# Fitting an antibody to a winged helix-turn-helix protein

How can one antibody cover nonpolar side chains, satisfy exposed backbone and accommodate charges of both signs? That is the problem posed by this loop-rich site on a winged helix-turn-helix domain-containing protein from Alicyclobacillus.

Target sequence: MDTNFTQVALRPGLVLDFHREELVQDGLSVSLSKIQFRILHLLALHLGHPVRTDDIIEYAWGKERNISRSELYVYISRLRARVGDNPYSPKLIISIRGLGYLLRSEMEKSS

Starting antibody Fv: VH: QVQLVQSGAEVKKPGASVKVSCKASGYVSDFDLAHWVRQAPGQGLEWVGWILPSQDITFYAQKFRGRVTMTRDTSISTAYMELSRLRSDDTAVYYCARVPVLRPGKKMSSEPWGRGTLVTVSS VL: QAVLTQPPSVSGAPGQRVTISCTGSSSGIVVLGLVHWYQQLPGTAPKLLIYEASKRPSGVPDRFSGSKSGTSASLAITGLQAEDEADYYCQSKDLSLNSHVFGGGTQLTVL

This is the structural model for those sequences.
Amino acid sequence: MDTNFTQVALRPGLVLDFHREELVQDGLSVSLSKIQFRILHLLALHLGHPVRTDDIIEYAWGKERNISRSELYVYISRLRARVGDNPYSPKLIISIRGLGYLLRSEMEKSS
Amino acid sequence: QVQLVQSGAEVKKPGASVKVSCKASGYVSDFDLAHWVRQAPGQGLEWVGWILPSQDITFYAQKFRGRVTMTRDTSISTAYMELSRLRSDDTAVYYCARVPVLRPGKKMSSEPWGRGTLVTVSS
Amino acid sequence: QAVLTQPPSVSGAPGQRVTISCTGSSSGIVVLGLVHWYQQLPGTAPKLLIYEASKRPSGVPDRFSGSKSGTSASLAITGLQAEDEADYYCQSKDLSLNSHVFGGGTQLTVL
């Protein structure tokens, strides 16, 4: 991992810490499972770009694991809950129909 | 390979709007982001934003939020960028590019760019 | 907003090696593993030369190479040719603003 990329802000008060493998929400540490962290980490490394389902599965579970799309969907649902993303109108972890998922930041600033 | 054909040059007065189009002449995936990048005369490149054509998801640079709208028509493989309340410092060549989905361990194919659309804003 | 600093100009004789630096500011987070390099020949659109710091897309000759170290990325051009005379831009992301950032550009002159 590049030493200059240790964290990413997902929205005001919510940061993913790559080194500690945890979320920091309003100054409080929230741990992630290894799988939860790896899913979110790959999405964050490609922030603002779609990531394919099979690439997410390979990154999180490895090449030899037979993880279904429906199993990934469950993990994404749990991740959305963990990061406070609305499952009916998600703004952080966006489903890309027919491809996979996209992570975006909700950092808002006026121009 | 895919070519991106952009609409022609535009001359606008301050306060007007401009809408630039970018049509793919061959196959391009609706999952490939359509980026817009501008370049003022004699200056460097400046990112304006992107649109994901498959689901009409957009993301704009902070500088342009409130003035830029990106849309698409996937039936004709065309992306659009509209910039409103134009001012003289919006004079630039506006480029579109289609950025393929990057795959770990796979070599990226080309990243097609349009030839640019000159927008001149003068009173 | 993050700033990517490039030297304004570099020069070299045909056959020589030149390097162009791209240094990220401390005010934003620049992902050096996601740095891209673009070539812009006079009067033309930019062309992707290097993606993700060191990878070449199909059709780009191996005399173009990229590397990263610390807060800097570097583009190297070996066997310099007259047609390499162009402007070169690095590009990465400002993670605090979830936006893309270009360096100021470097004018390469072939002597």

Structures and outcomes alike are computed, not measured, with each effect judged by comparing modelled interfaces. Numbering is sequential along each chain. Each design is built on and compared with the baseline, the best design so far.

## 1. Heavy-chain Q55E, light-chain K93R

Q: Heavy-chain Q55 touches target I96 and hydrogen-bonds to the backbone of S95 and R97; light-chain K93 bonds to target L47's backbone. Is Q55E/K93R predicted to bind better?

A: No, worse, so the start remains the baseline. No reliable pose emerges to explain why.

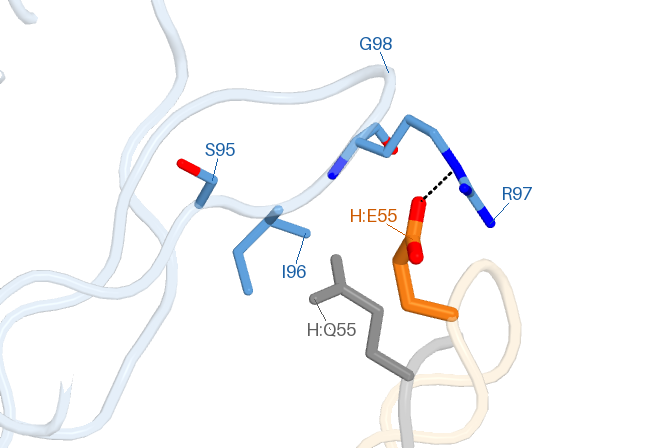
Heavy-chain Q55E, with the old side chain gray, the new one orange and target S95, I96, R97 and G98 blue. Only one of the repeated predictions is pictured each time, with dashes for its possible hydrogen bonds; the description keeps to bonds found in a majority of the models.

## 2. Light-chain K93R/N98Q

Q: In light-chain CDR-L3, K93 bonds to target L47's backbone, and N98 touches target L47 and S105. Would swapping in K93R/N98Q be an upgrade?

A: Yes, a large predicted upgrade, and it becomes the baseline. The pose shifts. R93 hydrogen-bonds to target H46 and rests against H49, while Q98 adds contacts with target G48 and R104 and bonds to S105's backbone. Longer polar side chains plausibly reach these partners better, though neither mutation is tested alone.

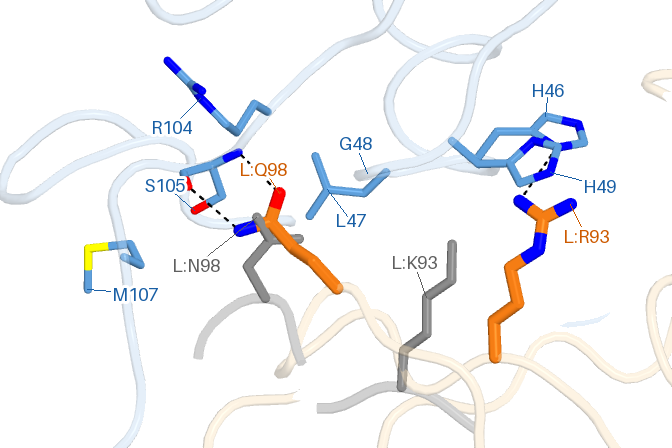
Light-chain K93R/N98Q with target H46, L47, H49, R104 and S105.

## 3. Heavy-chain F31D

Q: Heavy-chain F31, in CDR-H1, lies against target R97, G98 and L99. Should F31D be avoided?

A: Not necessarily; it is predicted to be neutral, and the baseline stays. D31 makes no lasting contact, while heavy-chain I57 replaces heavy-chain L52 against target I96. The aromatic ring appears dispensable, perhaps because the surrounding contacts adjust.

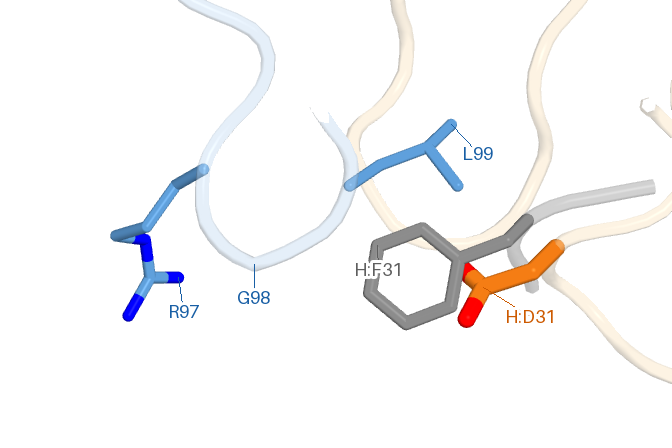
Heavy-chain F31D with target R97, G98 and L99.

## 4. Heavy-chain F31I, light-chain H100W

Q: Heavy-chain F31 covers target R97 through L99, and light-chain H100, in CDR-L3, grazes target H49. Is F31I/H100W predicted to be the better binder?

A: No, far worse, and both are dropped. I31 touches only target L99, and W100 still just brushes H49. Since design 3 tolerates losing the ring, the bulky tryptophan or isoleucine's branched shape may be responsible; the contacts do not settle which.

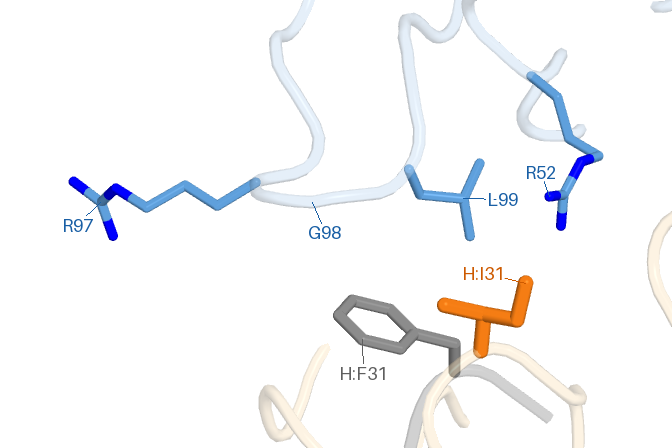
Heavy-chain F31I with target R52, R97, G98 and L99.

## 5. Heavy-chain L52H

Q: Heavy-chain L52, in CDR-H2, rests on target I96. Suppose L52H is swapped in. Is that an upgrade?

A: No, a large predicted downgrade, so leucine stays. H52 contacts target R97 instead and hydrogen-bonds to its backbone. That bond may not repay the cost of stripping water from a polar ring and disturbing nonpolar packing.

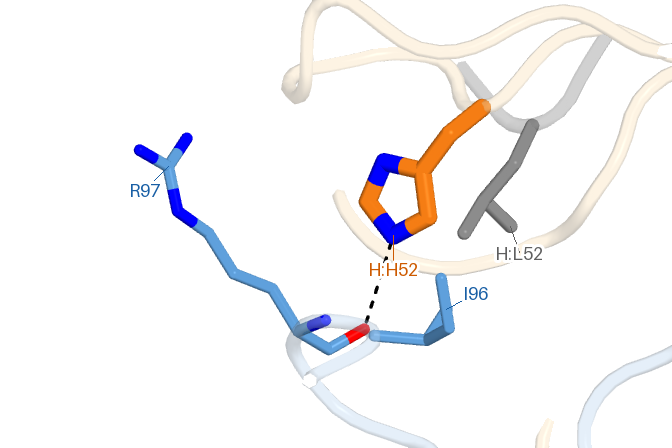
Heavy-chain L52H with target I96 and R97.

## 6. Light-chain Q98S

Q: Light-chain Q98 touches target L47, G48, R104 and S105, bonding to the S105 backbone. Should Q98S be avoided?

A: Yes, predicted binding drops sharply, so glutamine stays. S98 hydrogen-bonds to target E108 but keeps only L47 among the former partners. Serine is probably too short to bridge the two target loops.

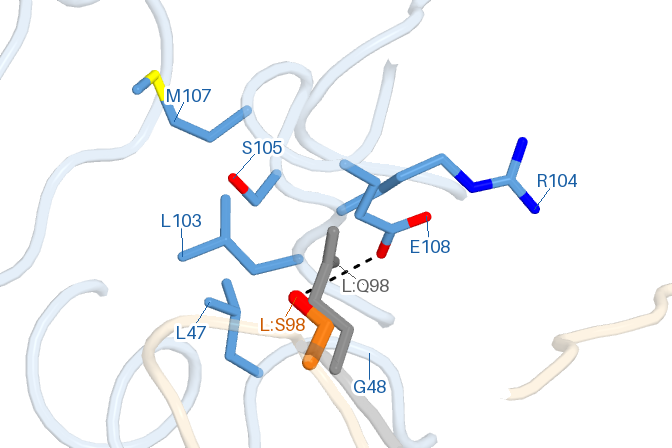
Light-chain Q98S with target L47, G48, R104, S105 and E108.

## 7. Heavy-chain L102P

Q: Heavy-chain L102, in CDR-H3, only skims target R52 and D55. Is the L102P variant predicted to bind better?

A: Yes, and it becomes the baseline. The P102 backbone hydrogen-bonds to target R52. Proline restricts backbone rotation, so it may hold the loop in a suitable shape while giving up little side-chain contact.

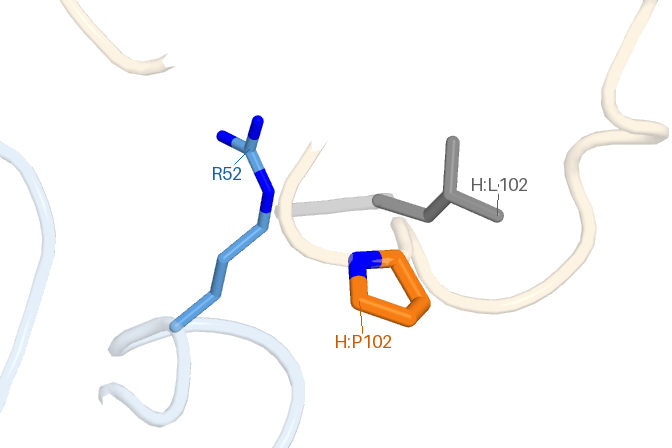
Heavy-chain L102P with target R52.

## 8. Heavy-chain F59V, light-chain L95M

Q: Heavy-chain F59, in CDR-H2, meets target G48 and R104; light-chain L95, in CDR-L3, meets target F5, L45 and L47. Would F59V/L95M be an upgrade?

A: No, the prediction is more of a wash, and the baseline holds. V59 scarcely reaches G48, whereas M95 keeps leucine's partners and adds target H46. Both mutations may be tolerated, or a gain may cancel a loss.

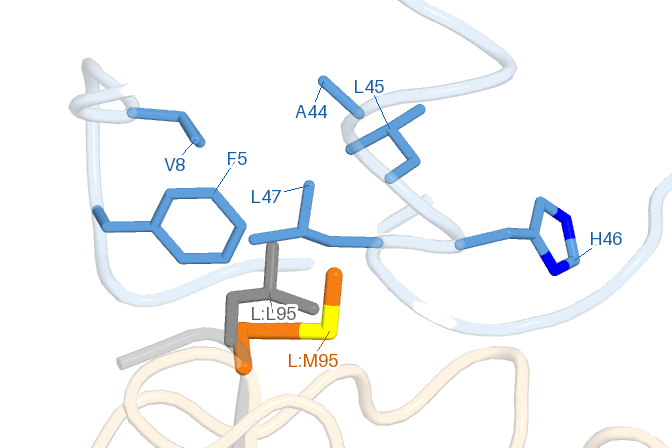
Light-chain L95M with target F5, L45, H46 and L47.

## 9. Heavy-chain R103K, light-chain Q98K

Q: Heavy-chain R103, in CDR-H3, lies against the like-charged target R52. Light-chain Q98 touches target L47, R104 and S105, bonding to the S105 backbone. Should R103K/Q98K be avoided?

A: Yes, predicted binding drops, and neither is kept. K103 still touches R52, while K98 loses target R104 and bonds to target A9's backbone instead. Losing glutamine's amide is a plausible cause, consistent with design 6, but it is not isolated here.

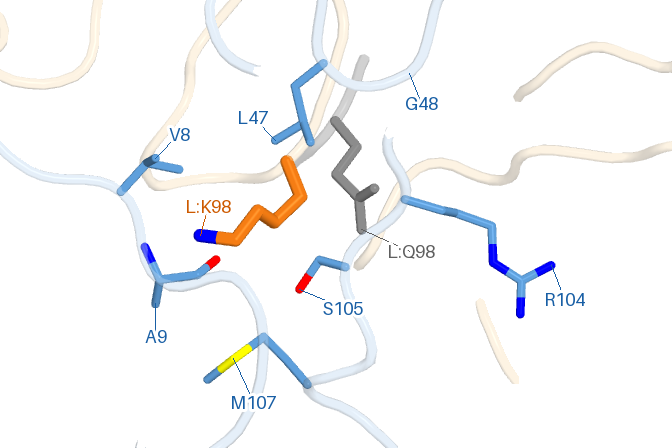
Light-chain Q98K with target A9, L47, R104 and S105.

## 10. Heavy-chain P102Y

Q: Heavy-chain P102 bonds through its backbone to target R52. Is P102Y predicted to make a better binder?

A: No, a far worse one, so proline stays. Y102 finds no stable partner, and neighbouring heavy-chain V101 also loses its backbone bond to R52. Loop shape seems to outweigh the salt bridge gained between heavy-chain R103 and target D55.

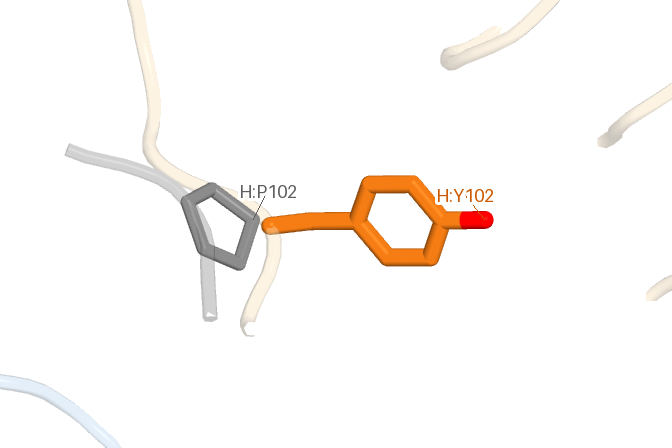
Heavy-chain P102Y, with no target residue near enough to draw.

## 11. Heavy-chain R103Y, light-chain L34Q

Q: Heavy-chain R103 touches target R52, and light-chain L34, in CDR-L1, touches target H46. Suppose R103Y/L34Q goes in. Does binding improve?

A: No, it is predicted to be comparable, leaving the baseline unchanged. Y103 contacts R52 without the like charge, and Q34 hydrogen-bonds to target H46 and L45's backbone. These new bonds may merely replace bonds to water.

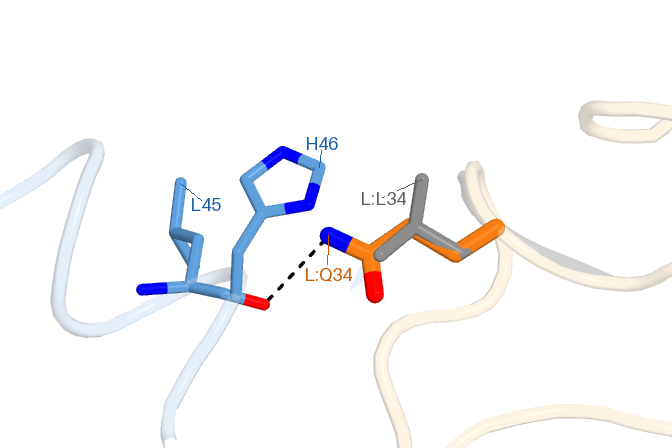
Light-chain L34Q with target L45 and H46.

## 12. Heavy-chain Q55E/V101W

Q: Heavy-chain Q55 touches target R97 and bonds to its backbone. Heavy-chain V101, in CDR-H3, sits against target H49, P50 and R52, its own backbone bonding to R52. Should Q55E/V101W be avoided?

A: Yes, modelled binding falls, and the baseline stands. E55 keeps the bond but loses the packing; W101 adds target L99 but loses the R52 bond. Either charge or bulk could be costly, and Q55E's presence in design 1 adds suspicion of the charge.

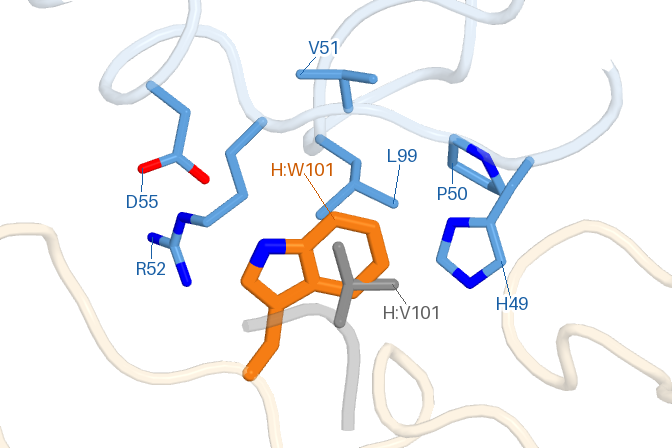
Heavy-chain V101W with target H49, P50, R52 and L99.

## 13. Heavy-chain I57W, light-chain G28N

Q: Heavy-chain I57, in CDR-H2, leans on target I96; light-chain G28, in CDR-L1, grazes target N4. Is I57W/G28N predicted to bind better?

A: No, worse, and neither carries forward. W57 adds target I94, and N28's backbone bonds to N4. Elsewhere, heavy-chain V101 loses target P50 and light-chain L95 trades target F5 for F18, suggesting that local gains disturb the wider fit.

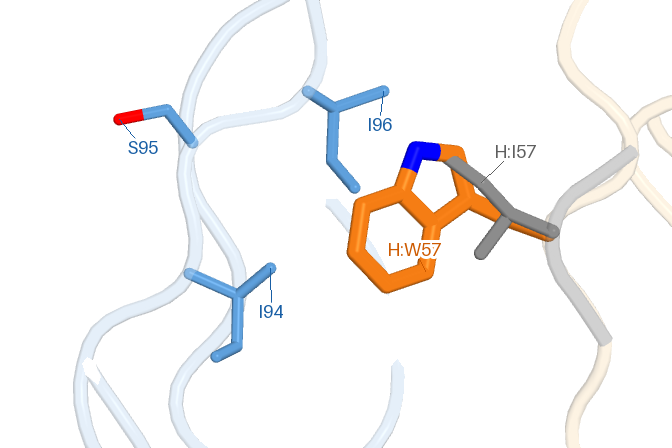
Heavy-chain I57W with target I94, S95 and I96.

## 14. Heavy-chain I57E

Q: Heavy-chain I57 makes a nonpolar contact with target I96. Would swapping in I57E be an upgrade?

A: No, a steep predicted downgrade, so isoleucine stays. E57 forms a salt bridge with target R104 but leaves I96. The ion pair apparently cannot replace a snug hydrophobic contact.

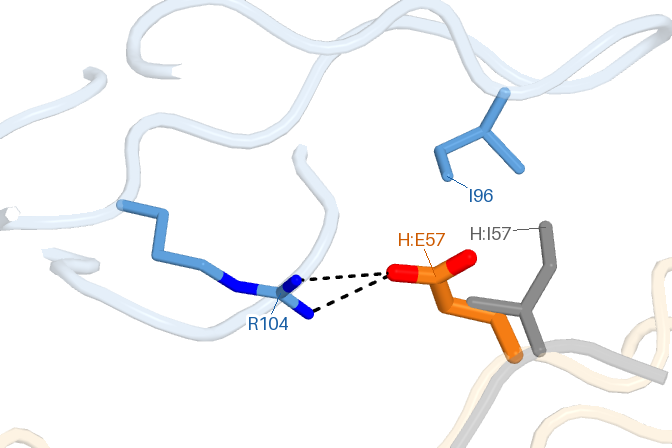
Heavy-chain I57E with target I96 and R104.

## 15. Light-chain R93L/L95V

Q: Light-chain R93 bonds to target H46 and touches H49; light-chain L95 contacts target F5, L45 and L47. Should R93L/L95V be avoided?

A: Yes, predicted binding falls greatly, and both are discarded. L93 touches target H46 and L47 without a hydrogen bond, while V95 exchanges target L45 for V8. Losing arginine's polar reach, shortening residue 95, or both could explain this.

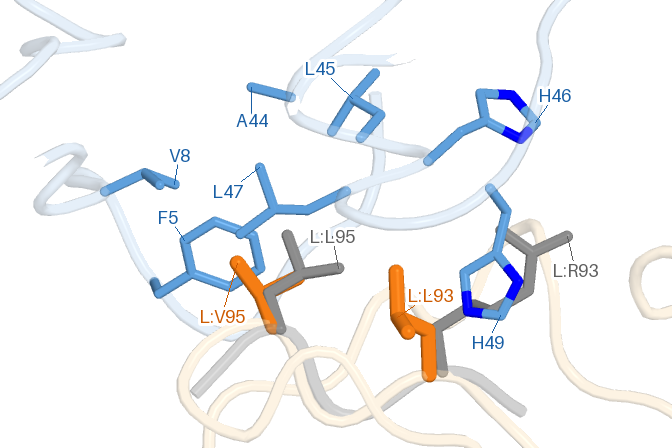
Light-chain R93L/L95V with target F5, V8, L45, H46, L47 and H49.

## 16. Heavy-chain P102W, light-chain R93Y

Q: Heavy-chain P102's backbone bonds to target R52, and light-chain R93 engages target H46 and H49. Is P102W/R93Y predicted to be the better binder?

A: No, far worse, so the baseline holds. In a shifted pose, W102 meets target H46 and Y93 meets target L47. Both heavy-chain backbone bonds to R52 disappear, as in design 10, which again suggests altered loop shape, though R93Y may contribute.

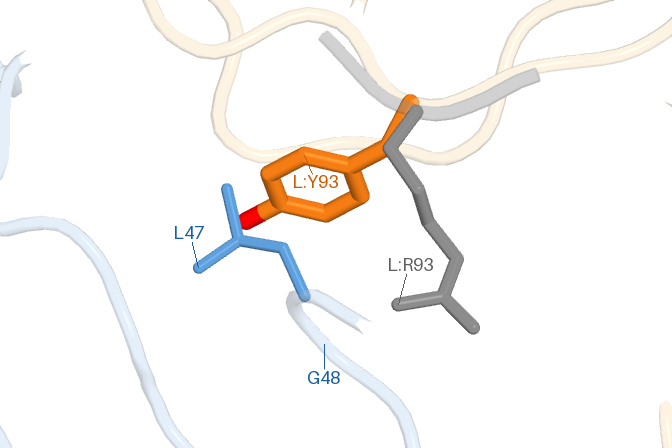
Light-chain R93Y with target L47 and G48, the old binder overlaid on the new pose.

## 17. Heavy-chain P104R/E111P

Q: In heavy-chain CDR-H3, P104 touches target D54 and D55, while E111 has no consistent target contact. Suppose P104R/E111P is swapped in. Is that an upgrade?

A: Yes, a predicted upgrade, and it becomes the baseline. Heavy-chain R104 bonds through its backbone to target D55, and P111 still lacks a steady partner. Heavy-chain W50 gains a bond to target G48's backbone, while light-chain R93 loses its bond to target H46. Arginine supplies a backbone NH that proline lacks, plus positive charge near acidic residues. Either may help, as may stiffening by P111.

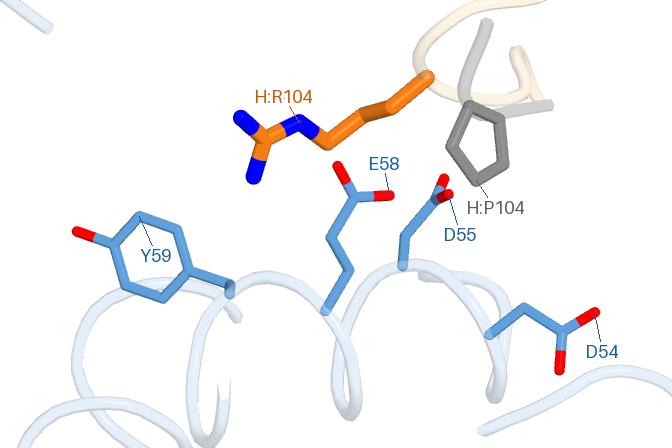
Heavy-chain P104R with target D54, D55, E58 and Y59.

## What the target wants

Design 17 is the overall best, predicted to bind far better than the start, with a confidently modelled interface. It carries heavy-chain L102P/P104R/E111P and light-chain K93R/N98Q.

Final sequence: VH: QVQLVQSGAEVKKPGASVKVSCKASGYVSDFDLAHWVRQAPGQGLEWVGWILPSQDITFYAQKFRGRVTMTRDTSISTAYMELSRLRSDDTAVYYCARVPVPRRGKKMSSPPWGRGTLVTVSS VL: QAVLTQPPSVSGAPGQRVTISCTGSSSGIVVLGLVHWYQQLPGTAPKLLIYEASKRPSGVPDRFSGSKSGTSASLAITGLQAEDEADYYCQSRDLSLQSHVFGGGTQLTVL

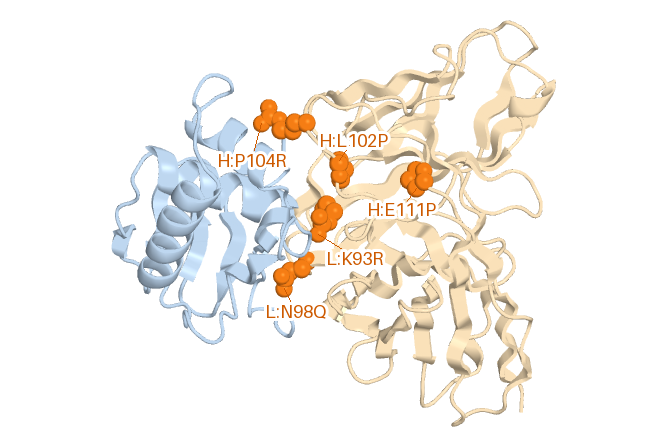
The final complex, with the target pale blue, the binder pale orange and side chains that differ from the start as orange spheres.

On the light chain, the predictions favor glutamine at 98, spanning target L47 and S105 and bonding to the backbone. They also favor arginine at 93 beside target H49, although that evidence comes only from paired mutations. CDR-L1 lines the target's N-terminus.

On the heavy chain, they favor aliphatic residues at 52 and 57, near target I96, and proline at 102, which probably shapes the loop facing target R52. Compact V101, uncharged Q55 and the R104/P111 combination have support only from paired mutations. Heavy-chain L33 and W50 cover target P50 but are never varied.

Heavy-chain 31, 59 and 103 and light-chain 34 and 95 appear to tolerate some substitutions. The predictions argue against large aromatics at heavy-chain 102, serine and probably lysine at light-chain 98, and trading nonpolar packing near target I96 for a hydrogen bond or salt bridge.